# Mutating a minibinder against ribosomal silencing factor RsfS

Target, RsfS from Actinomycetota: MSARLPGYTPEARDERTRRELNPLEQARETAALCQEKLATDVTILDMQGVCDFTDYFVIASGRNTRQTKAVYDEVAQVLKKDHALLPRSTAGVREGDWIVADFLDVVLHLFTPETRSFYRLEELWDDVPSVEVAAV

Starting binder: SEEEKERGIKNAKPLQKLADLFKAIKEKGGEKAKEIMNMVLEEMLRFIMLVAEPNEDVEEEKEKFREEIRKKMNEPGYEELRPVLESYLQ

Folding the sequences together gives this model.
Amino acid sequence: MSARLPGYTPEARDERTRRELNPLEQARETAALCQEKLATDVTILDMQGVCDFTDYFVIASGRNTRQTKAVYDEVAQVLKKDHALLPRSTAGVREGDWIVADFLDVVLHLFTPETRSFYRLEELWDDVPSVEVAAV
Amino acid sequence: SEEEKERGIKNAKPLQKLADLFKAIKEKGGEKAKEIMNMVLEEMLRFIMLVAEPNEDVEEEKEKFREEIRKKMNEPGYEELRPVLESYLQ
């Protein structure tokens, strides 16, 4: 049962509506939102110490392009509403078989299983440390 | 579509080569290796965003990055990395 109550106006409580997430918190919330929309094989890769342009990849699979789009829409909507976070750029949202959303500190990858196997994205970064994703 | 599957197969090899380059450079270590590693990871993201769009032509981006690698290979300080960079360019 959710105890979260909307007891204030968004414009009056800027600190509460625009509370900044650190990059790890952002990655974990993104992964949790993917899981809530029934995405599978949700993985967080710790890109710190590997590159300078992002902190985390979040990678997840949707059963089909309708689900990948629904997952993306939920992540984007929640991050915008709760944290004022917008992607700097996106690709593939219209088609849905591979969606990439660059949120600066986190890059989200959403695949159908067929597309994920084609590119073998996990194998490209198999040496990169992962962050534990909560079991659902 | 069959066109999308063919493009996907064609594009998977460049990503695999970038991953191989990243791992080989990582094994070398050092400040210059870190610079190349950053270049490769940025290119991987750029390439991924291009291939995620079904109508994008990635050959121009692929050749642009190869030229960047050629330029780096010839800069002072990159001599130890040259064999790995040459292997990528094969």

All structures and binding changes described here were computed predictions, not laboratory measurements.

## Mutant 1

Binding was evaluated for Lys23His and Leu41Ala, which together helped predicted binding relative to the starting binder. In helix 1, position 23 traded a salt bridge with target Asp126 for a hydrogen bond to the backbone of target Leu124. In helix 2, Leu41 had lain against target Val50, Cys51 and Phe53, whereas alanine touched only Phe53. Binder Ile48 also reached target Leu121, so the smaller residue may have let the helix settle closer. This mutant became the reference, the best design so far and the basis for further mutations.

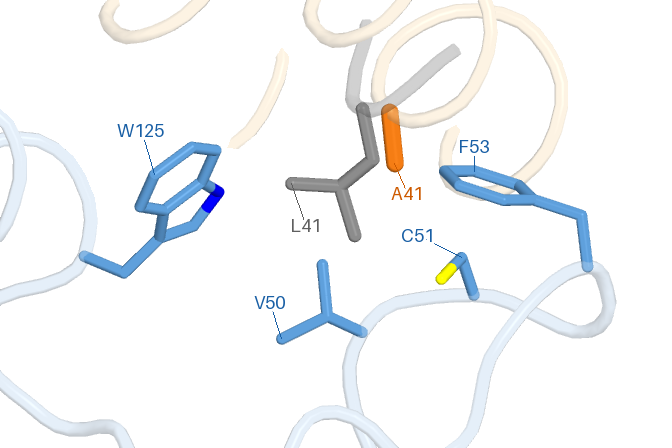
Leu41Ala, with the old side chain gray, the new one orange, and target Val50, Cys51, Phe53 and Trp125 blue. Dashes in these pictures mark polar contacts in a single prediction; the text goes by what most predictions agree on, which may be fewer bonds.

## Mutant 2

Edited by His23Lys, Glu42Val, Leu45Val and Met49Phe, the binder was predicted to bind far more strongly. Phe49 kept methionine's contacts with target Ser89, Thr90, Ala91 and Val100 and added Asp102. Val45 held target Phe53 and exchanged Val107 for Trp125, while position 42 moved from target Phe53 to Cys51. The restored Lys23 met target Asp126 and hydrogen-bonded to the Glu123 backbone.

A flat ring over the target's strands and compact valines beside its hydrophobic loop plausibly fitted better, though no single mutation could be credited. All four entered the reference.

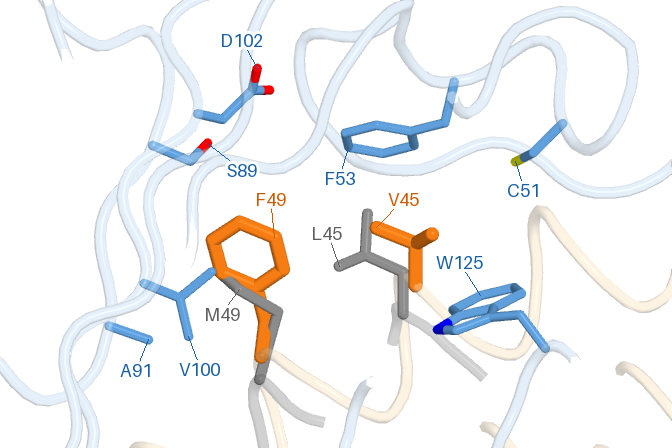
Met49Phe and Leu45Val among target Phe53, Ser89, Ala91, Val100, Asp102 and Trp125.

## Mutant 3

Carrying Lys5His, Asn38Trp, Ala41Val and Ile48Val, the binder was expected to attach far less firmly, and it could not be placed reliably. In the reference, Asn38 hydrogen-bonded to target Asp52, and Ile48 nestled among target Trp98, Val100, His109 and Leu121. Bulky tryptophan may have broken those bonds, and the shorter Val48 may have left a gap. The mutations were discarded.

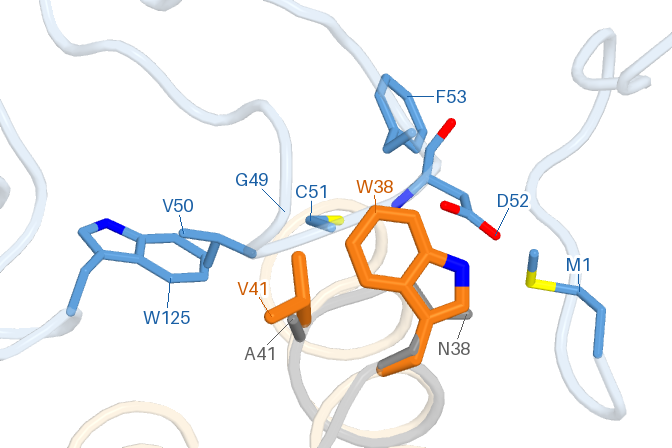
Asn38Trp and Ala41Val laid onto the reference pose, near target Val50, Cys51 and Asp52.

## Mutant 4

After Phe22Tyr and Ala41Leu, modelled binding was far worse than that of the reference. The binder shifted, and both positions left target Val50: Tyr22 hydrogen-bonded to the backbone of target Leu124, and Leu41 rested on target Leu124 and Trp125. Binder Leu15 and Ala19 lost their hold on that target leucine. The extra bulk may have pushed the helices out of place.

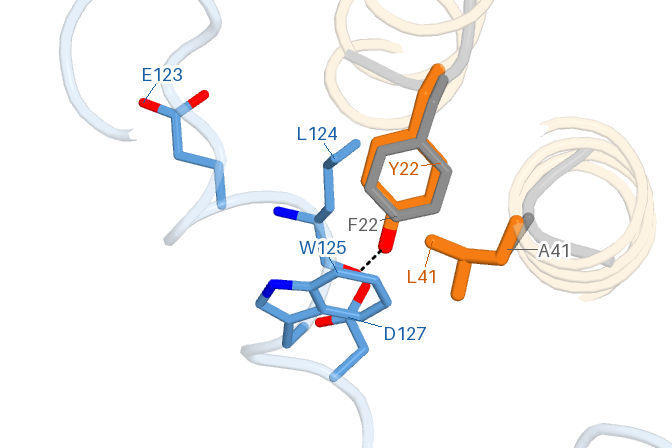
Ala41Leu and Phe22Tyr near target Leu124 and Trp125, with the old binder laid onto the new pose.

## Mutant 5

Ala19Lys, Asn38Phe, Glu43Asp and Glu68Gln appeared to impair predicted binding severely. No dependable complex emerged, leaving only the old contacts as clues. Lys19 put a long, charged chain where alanine had met target Leu124, and Phe38 lacked the amide for hydrogen bonding to target Asp52. Positions 43 and 68 had no lasting target partners.

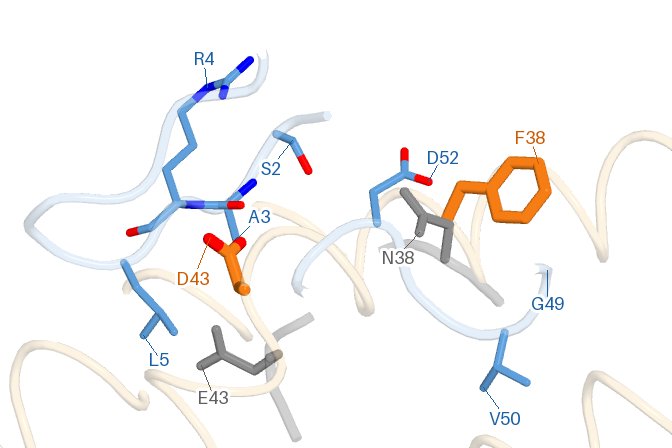
Asn38Phe and Glu43Asp laid onto the reference pose, with target Arg4, Leu5, Val50 and Asp52.

## Mutant 6

With Ala41Leu, Met44Leu, Val45Glu and Glu53Arg, binding was predicted to be badly compromised. Val45 had sat against target Phe53 and Trp125. Glutamate lost Trp125 and brought a negative charge close to target Asp102, probably causing repulsion. Arg53 gave up the hydrogen bond to the backbone of target Gly92, and Leu44 lacked methionine's contact with target Trp125. Leu41 kept alanine's partners.

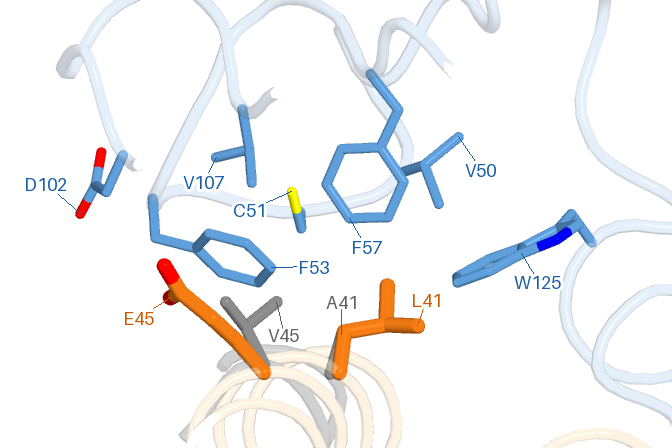
Val45Glu and Ala41Leu beside target Val50, Cys51, Phe53, Asp102 and Trp125.

## Mutant 7

Binding was computed for Glu68Lys, which neither helped nor hurt. This helix 3 position made no consistent target contact with either side chain, which probably explained why even a charge reversal was tolerated. The reference kept Glu68.

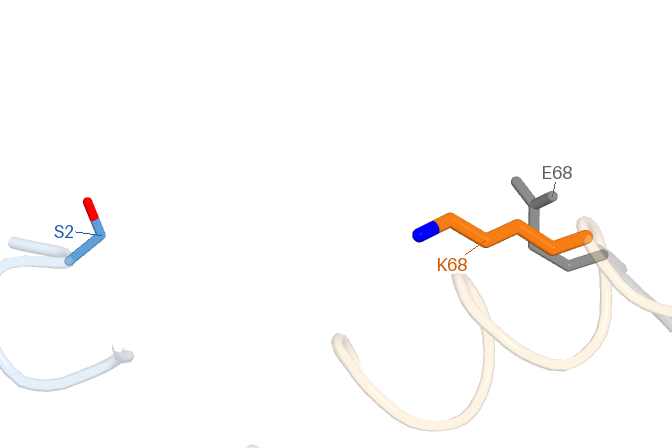
Glu68Lys, shown with target Ser2.

## Mutant 8

With Val51Ala alone, the binder was predicted to bind far less strongly. Near the end of helix 2, valine had pressed against target Trp98 and Tyr119, which alanine only grazed. The binder shifted, and its Asn38 lost a hydrogen bond to the side chain of target Asp52. Valine's two methyl groups thus seemed to help position the whole helix.

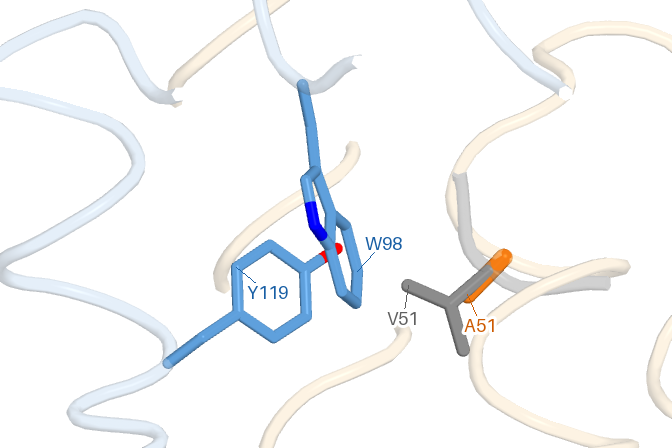
Val51Ala beside target Trp98 and Tyr119.

## Mutant 9

Carrying Gln16His, the binder was expected to attach with about equal firmness. In helix 1, histidine leaned on target Leu124, which glutamine had only brushed, and binder Phe49 gained target Phe53. These extra contacts brought no evident benefit, and Gln16 stayed.

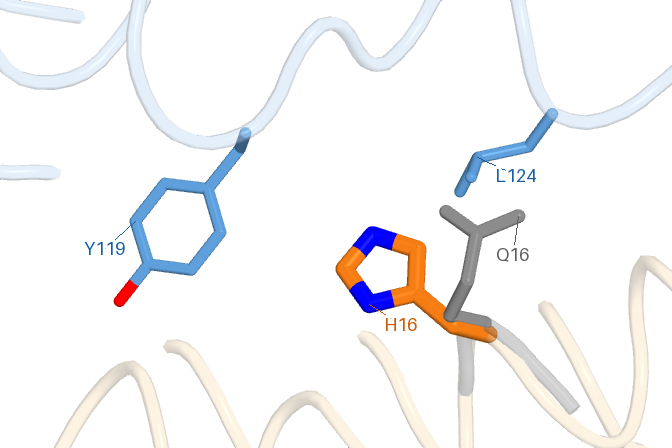
Gln16His near target Tyr119 and Leu124.

## Mutant 10

After Lys5Glu, Ala41Val, Ile48Glu and Ala52Leu, predicted binding was far worse than the reference's, and the binder's placement was uncertain. Glu48 would have put a charge into the largely hydrophobic patch around target Trp98, Val100 and Leu121, where shedding water is costly. Leu52 may also have crowded target Ala91 and Trp98, against which alanine had fitted.

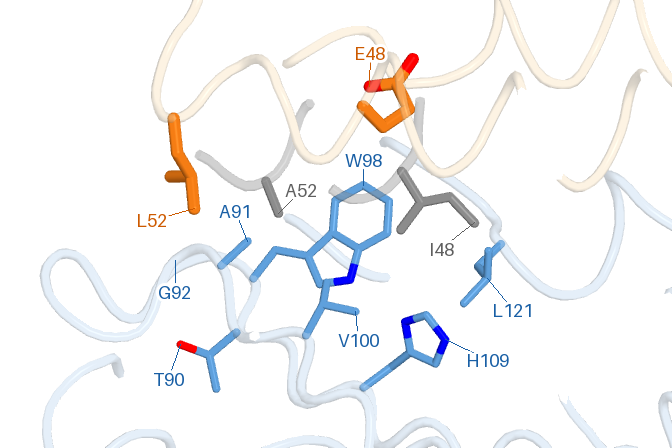
Ile48Glu and Ala52Leu laid onto the reference pose, among target Ala91, Trp98, Val100, His109 and Leu121.

## Mutant 11

Gln16Met, Asn38Arg, Ala41Val and Val45Ala appeared to impair modelled binding greatly. The binder docked differently: Arg38 left target Asp52 for Leu124, Trp125 and a salt bridge with Asp127. Val41 moved from target Val50 and Cys51 to Leu121 and Trp125, and Ala45 retained only target Phe53. The new contacts apparently did not make up for the lost grip on the target's Val50–Asp52 loop.

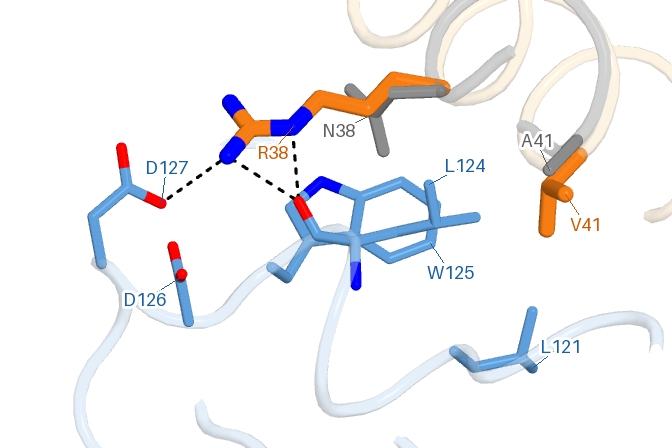
Asn38Arg and Ala41Val near target Leu121, Leu124, Trp125 and Asp127, with the old binder laid onto the new pose.

## Mutant 12

With Glu68Gln, predicted binding was essentially untouched. Position 68 again had no regular target partner, although binder Val45 picked up target Phe57. The mutation was not kept, but testing it alone suggested that mutant 5 had suffered from its other changes.

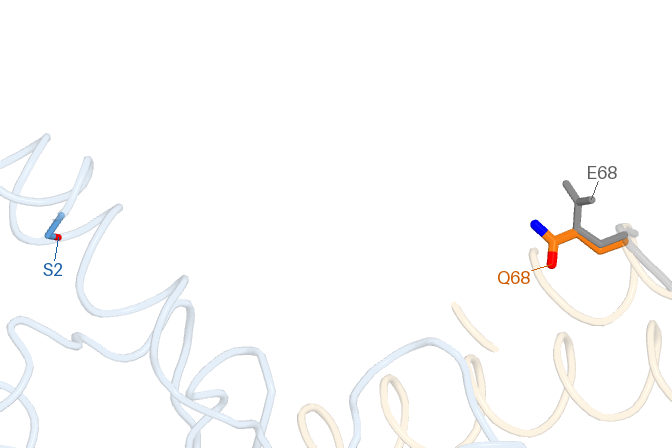
Glu68Gln, shown with target Ser2.

## Mutant 13

Binding was evaluated for Ser1Tyr, Lys23Arg, Val45Phe and Arg46Phe, which together hurt it in the prediction. Phe45 spread across target Leu5, Phe53, Phe57, Asp102 and Val107 but left Trp125. Meanwhile, binder Ala41 and Val42 lost target Cys51, and Arg23 lacked lysine's bond to the backbone of target Glu123. Phe46 merely skimmed target Arg4. The large ring at 45 may have gained contacts at its neighbours' expense.

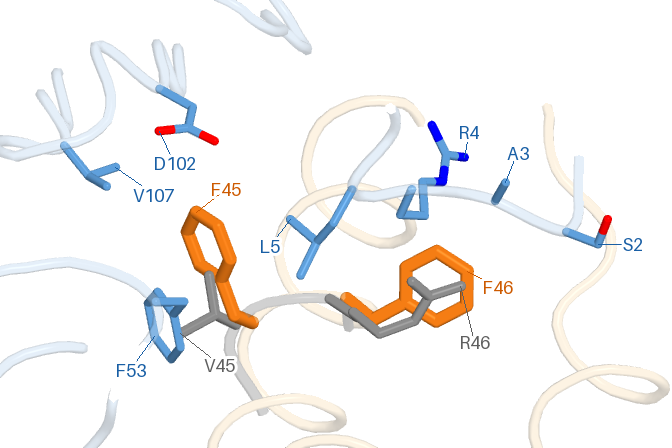
Val45Phe and Arg46Phe with target Arg4, Leu5, Phe53, Asp102 and Val107.

## Mutant 14

Edited by Val51Gln and Ala52Leu, the binder was expected to bind much less strongly. Polar Gln51 no longer engaged target Trp98 or Tyr119, and Leu52 kept target Ala91 but lost Trp98. The binder slid, costing helix 1 contacts with target Tyr119 and Leu124. This fitted a need for valine's hydrophobic bulk at 51, though Leu52 may have contributed.

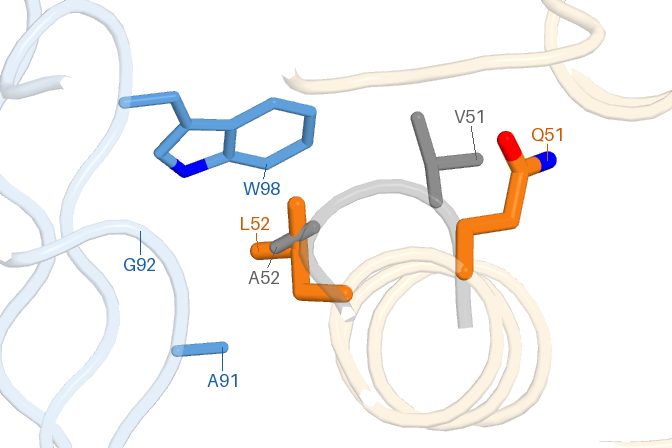
Ala52Leu and Val51Gln near target Ala91, Gly92 and Trp98, with the old binder laid onto the new pose.

## Mutant 15

Carrying Ala41Ser, the binder was predicted to attach far less firmly. Serine abandoned target Val50 and Cys51 and hydrogen-bonded to Trp125. Binder Leu15 also lost target Leu124, and Asn38 sat less snugly on target Asp52. Since only a hydroxyl had been added, the site seemed to need a residue that was nonpolar as well as small.

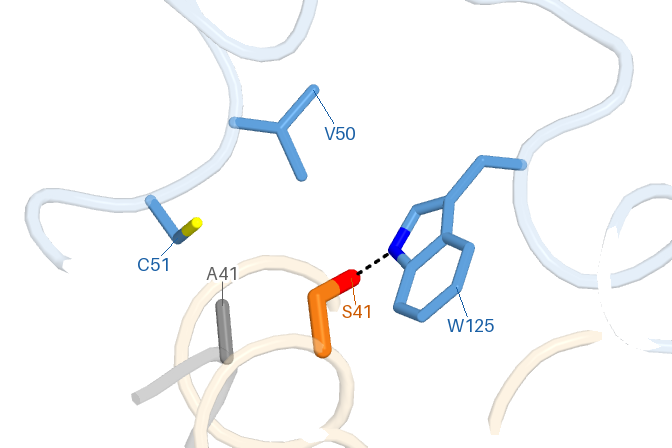
Ala41Ser beside target Val50, Cys51 and Trp125.

## Mutant 16

After Pro14Glu, computed binding was better than that of the reference. Neither residue touched the target consistently, so direct contact did not explain the gain. Proline lacks the backbone NH used in helical hydrogen bonding, and replacing it may have made helix 1 more regular. Binder Ala12, Val45 and Phe49 gained target Phe118, Phe57 and Pro6, respectively, although contacts with target Glu123 and His109 disappeared. This mutant became the reference.

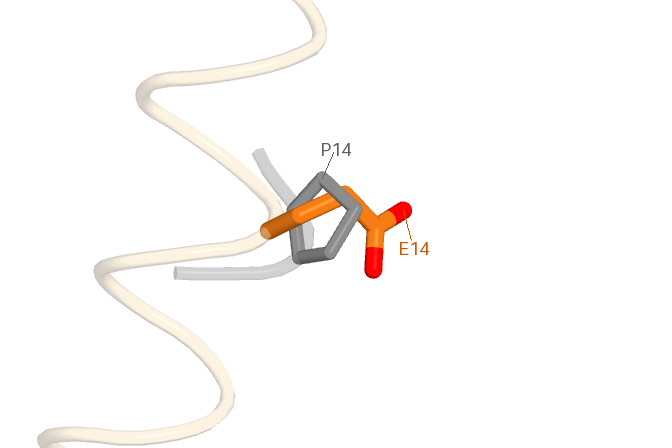
Pro14Glu, with no target residue close enough to be drawn.

## Mutant 17

Gln16Asn appeared to have no real effect on predicted binding. Both amides only brushed target Leu124. Elsewhere, binder Lys23 regained its bond to the backbone of target Glu123, while contacts with target Leu5 and Pro6 lapsed. As with histidine, position 16 behaved like a tolerant edge site, and the reference stood.

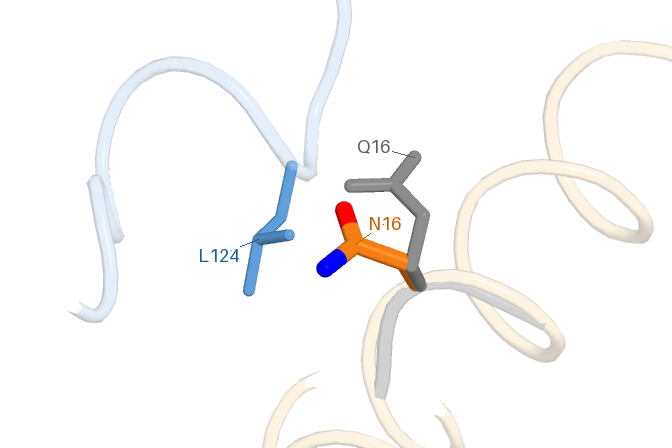
Gln16Asn beside target Leu124.

## Mutant 18

With Ala12Phe and Phe49Asp, binding was expected to be severely compromised, and no trustworthy arrangement was found. Phe49 had covered a broad target surface including Phe53, Ala91, Val100 and Asp102. Aspartate would have removed that cover and placed like charges together. Phe12 may also have been too large for alanine's place against target Phe118 and Tyr119.

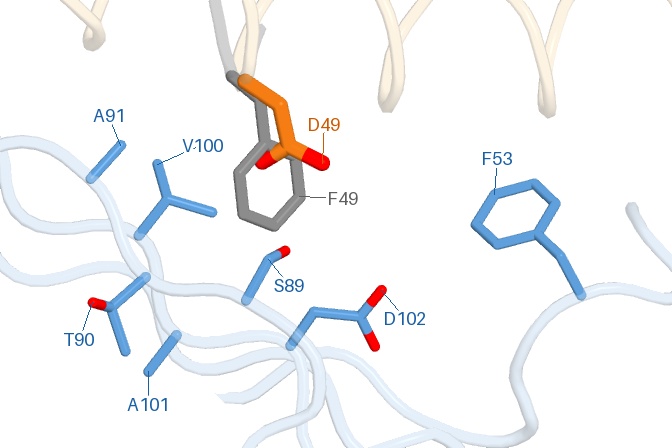
Phe49Asp with target Phe53, Ser89, Ala91, Val100 and Asp102.

## The resulting design

Mutant 16 was the best overall, with a confidently modelled interface and far better predicted binding than the start. It carried Pro14Glu, Leu41Ala, Glu42Val, Leu45Val and Met49Phe.

Final binder: SEEEKERGIKNAKELQKLADLFKAIKEKGGEKAKEIMNMVAVEMVRFIFLVAEPNEDVEEEKEKFREEIRKKMNEPGYEELRPVLESYLQ

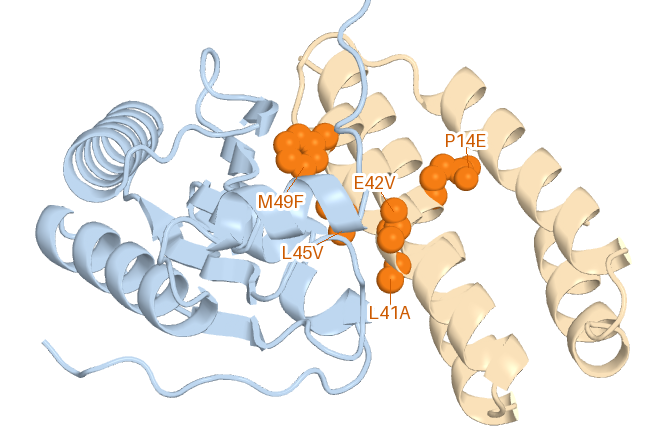
The final complex, with the target pale blue, the binder pale orange and side chains that differ from the start as orange spheres.

## What RsfS wanted from a binder

The predictions favored a closely fitted hydrophobic face on helix 2. Single mutations gave the clearest evidence, supporting small, nonpolar Ala41 by target Cys51 and branched Val51 against target Trp98 and Tyr119. Grouped mutations suggested compact valines at 42 and 45 near target Phe53, and isoleucine at 48, an aromatic ring at 49 and alanine at 52 over the target's strands. Binder Asn38 and Glu53 flanked this face with hydrogen bonds to target Asp52 and Gly92.

On helix 1, the favored design had glutamate rather than proline at 14, and kept Ala12, Leu15, Ala19 and Phe22 against target Phe118, Tyr119, Leu124 and Val50. Binder positions 16 and 68 tolerated the single changes tried.

The predictions argued against a hydroxyl at binder position 41 and against trimming 51. Less directly, they disfavored acidic residues at 45, 48 and 49, and added bulk at 12, 19, 38, 41, 45 and 52.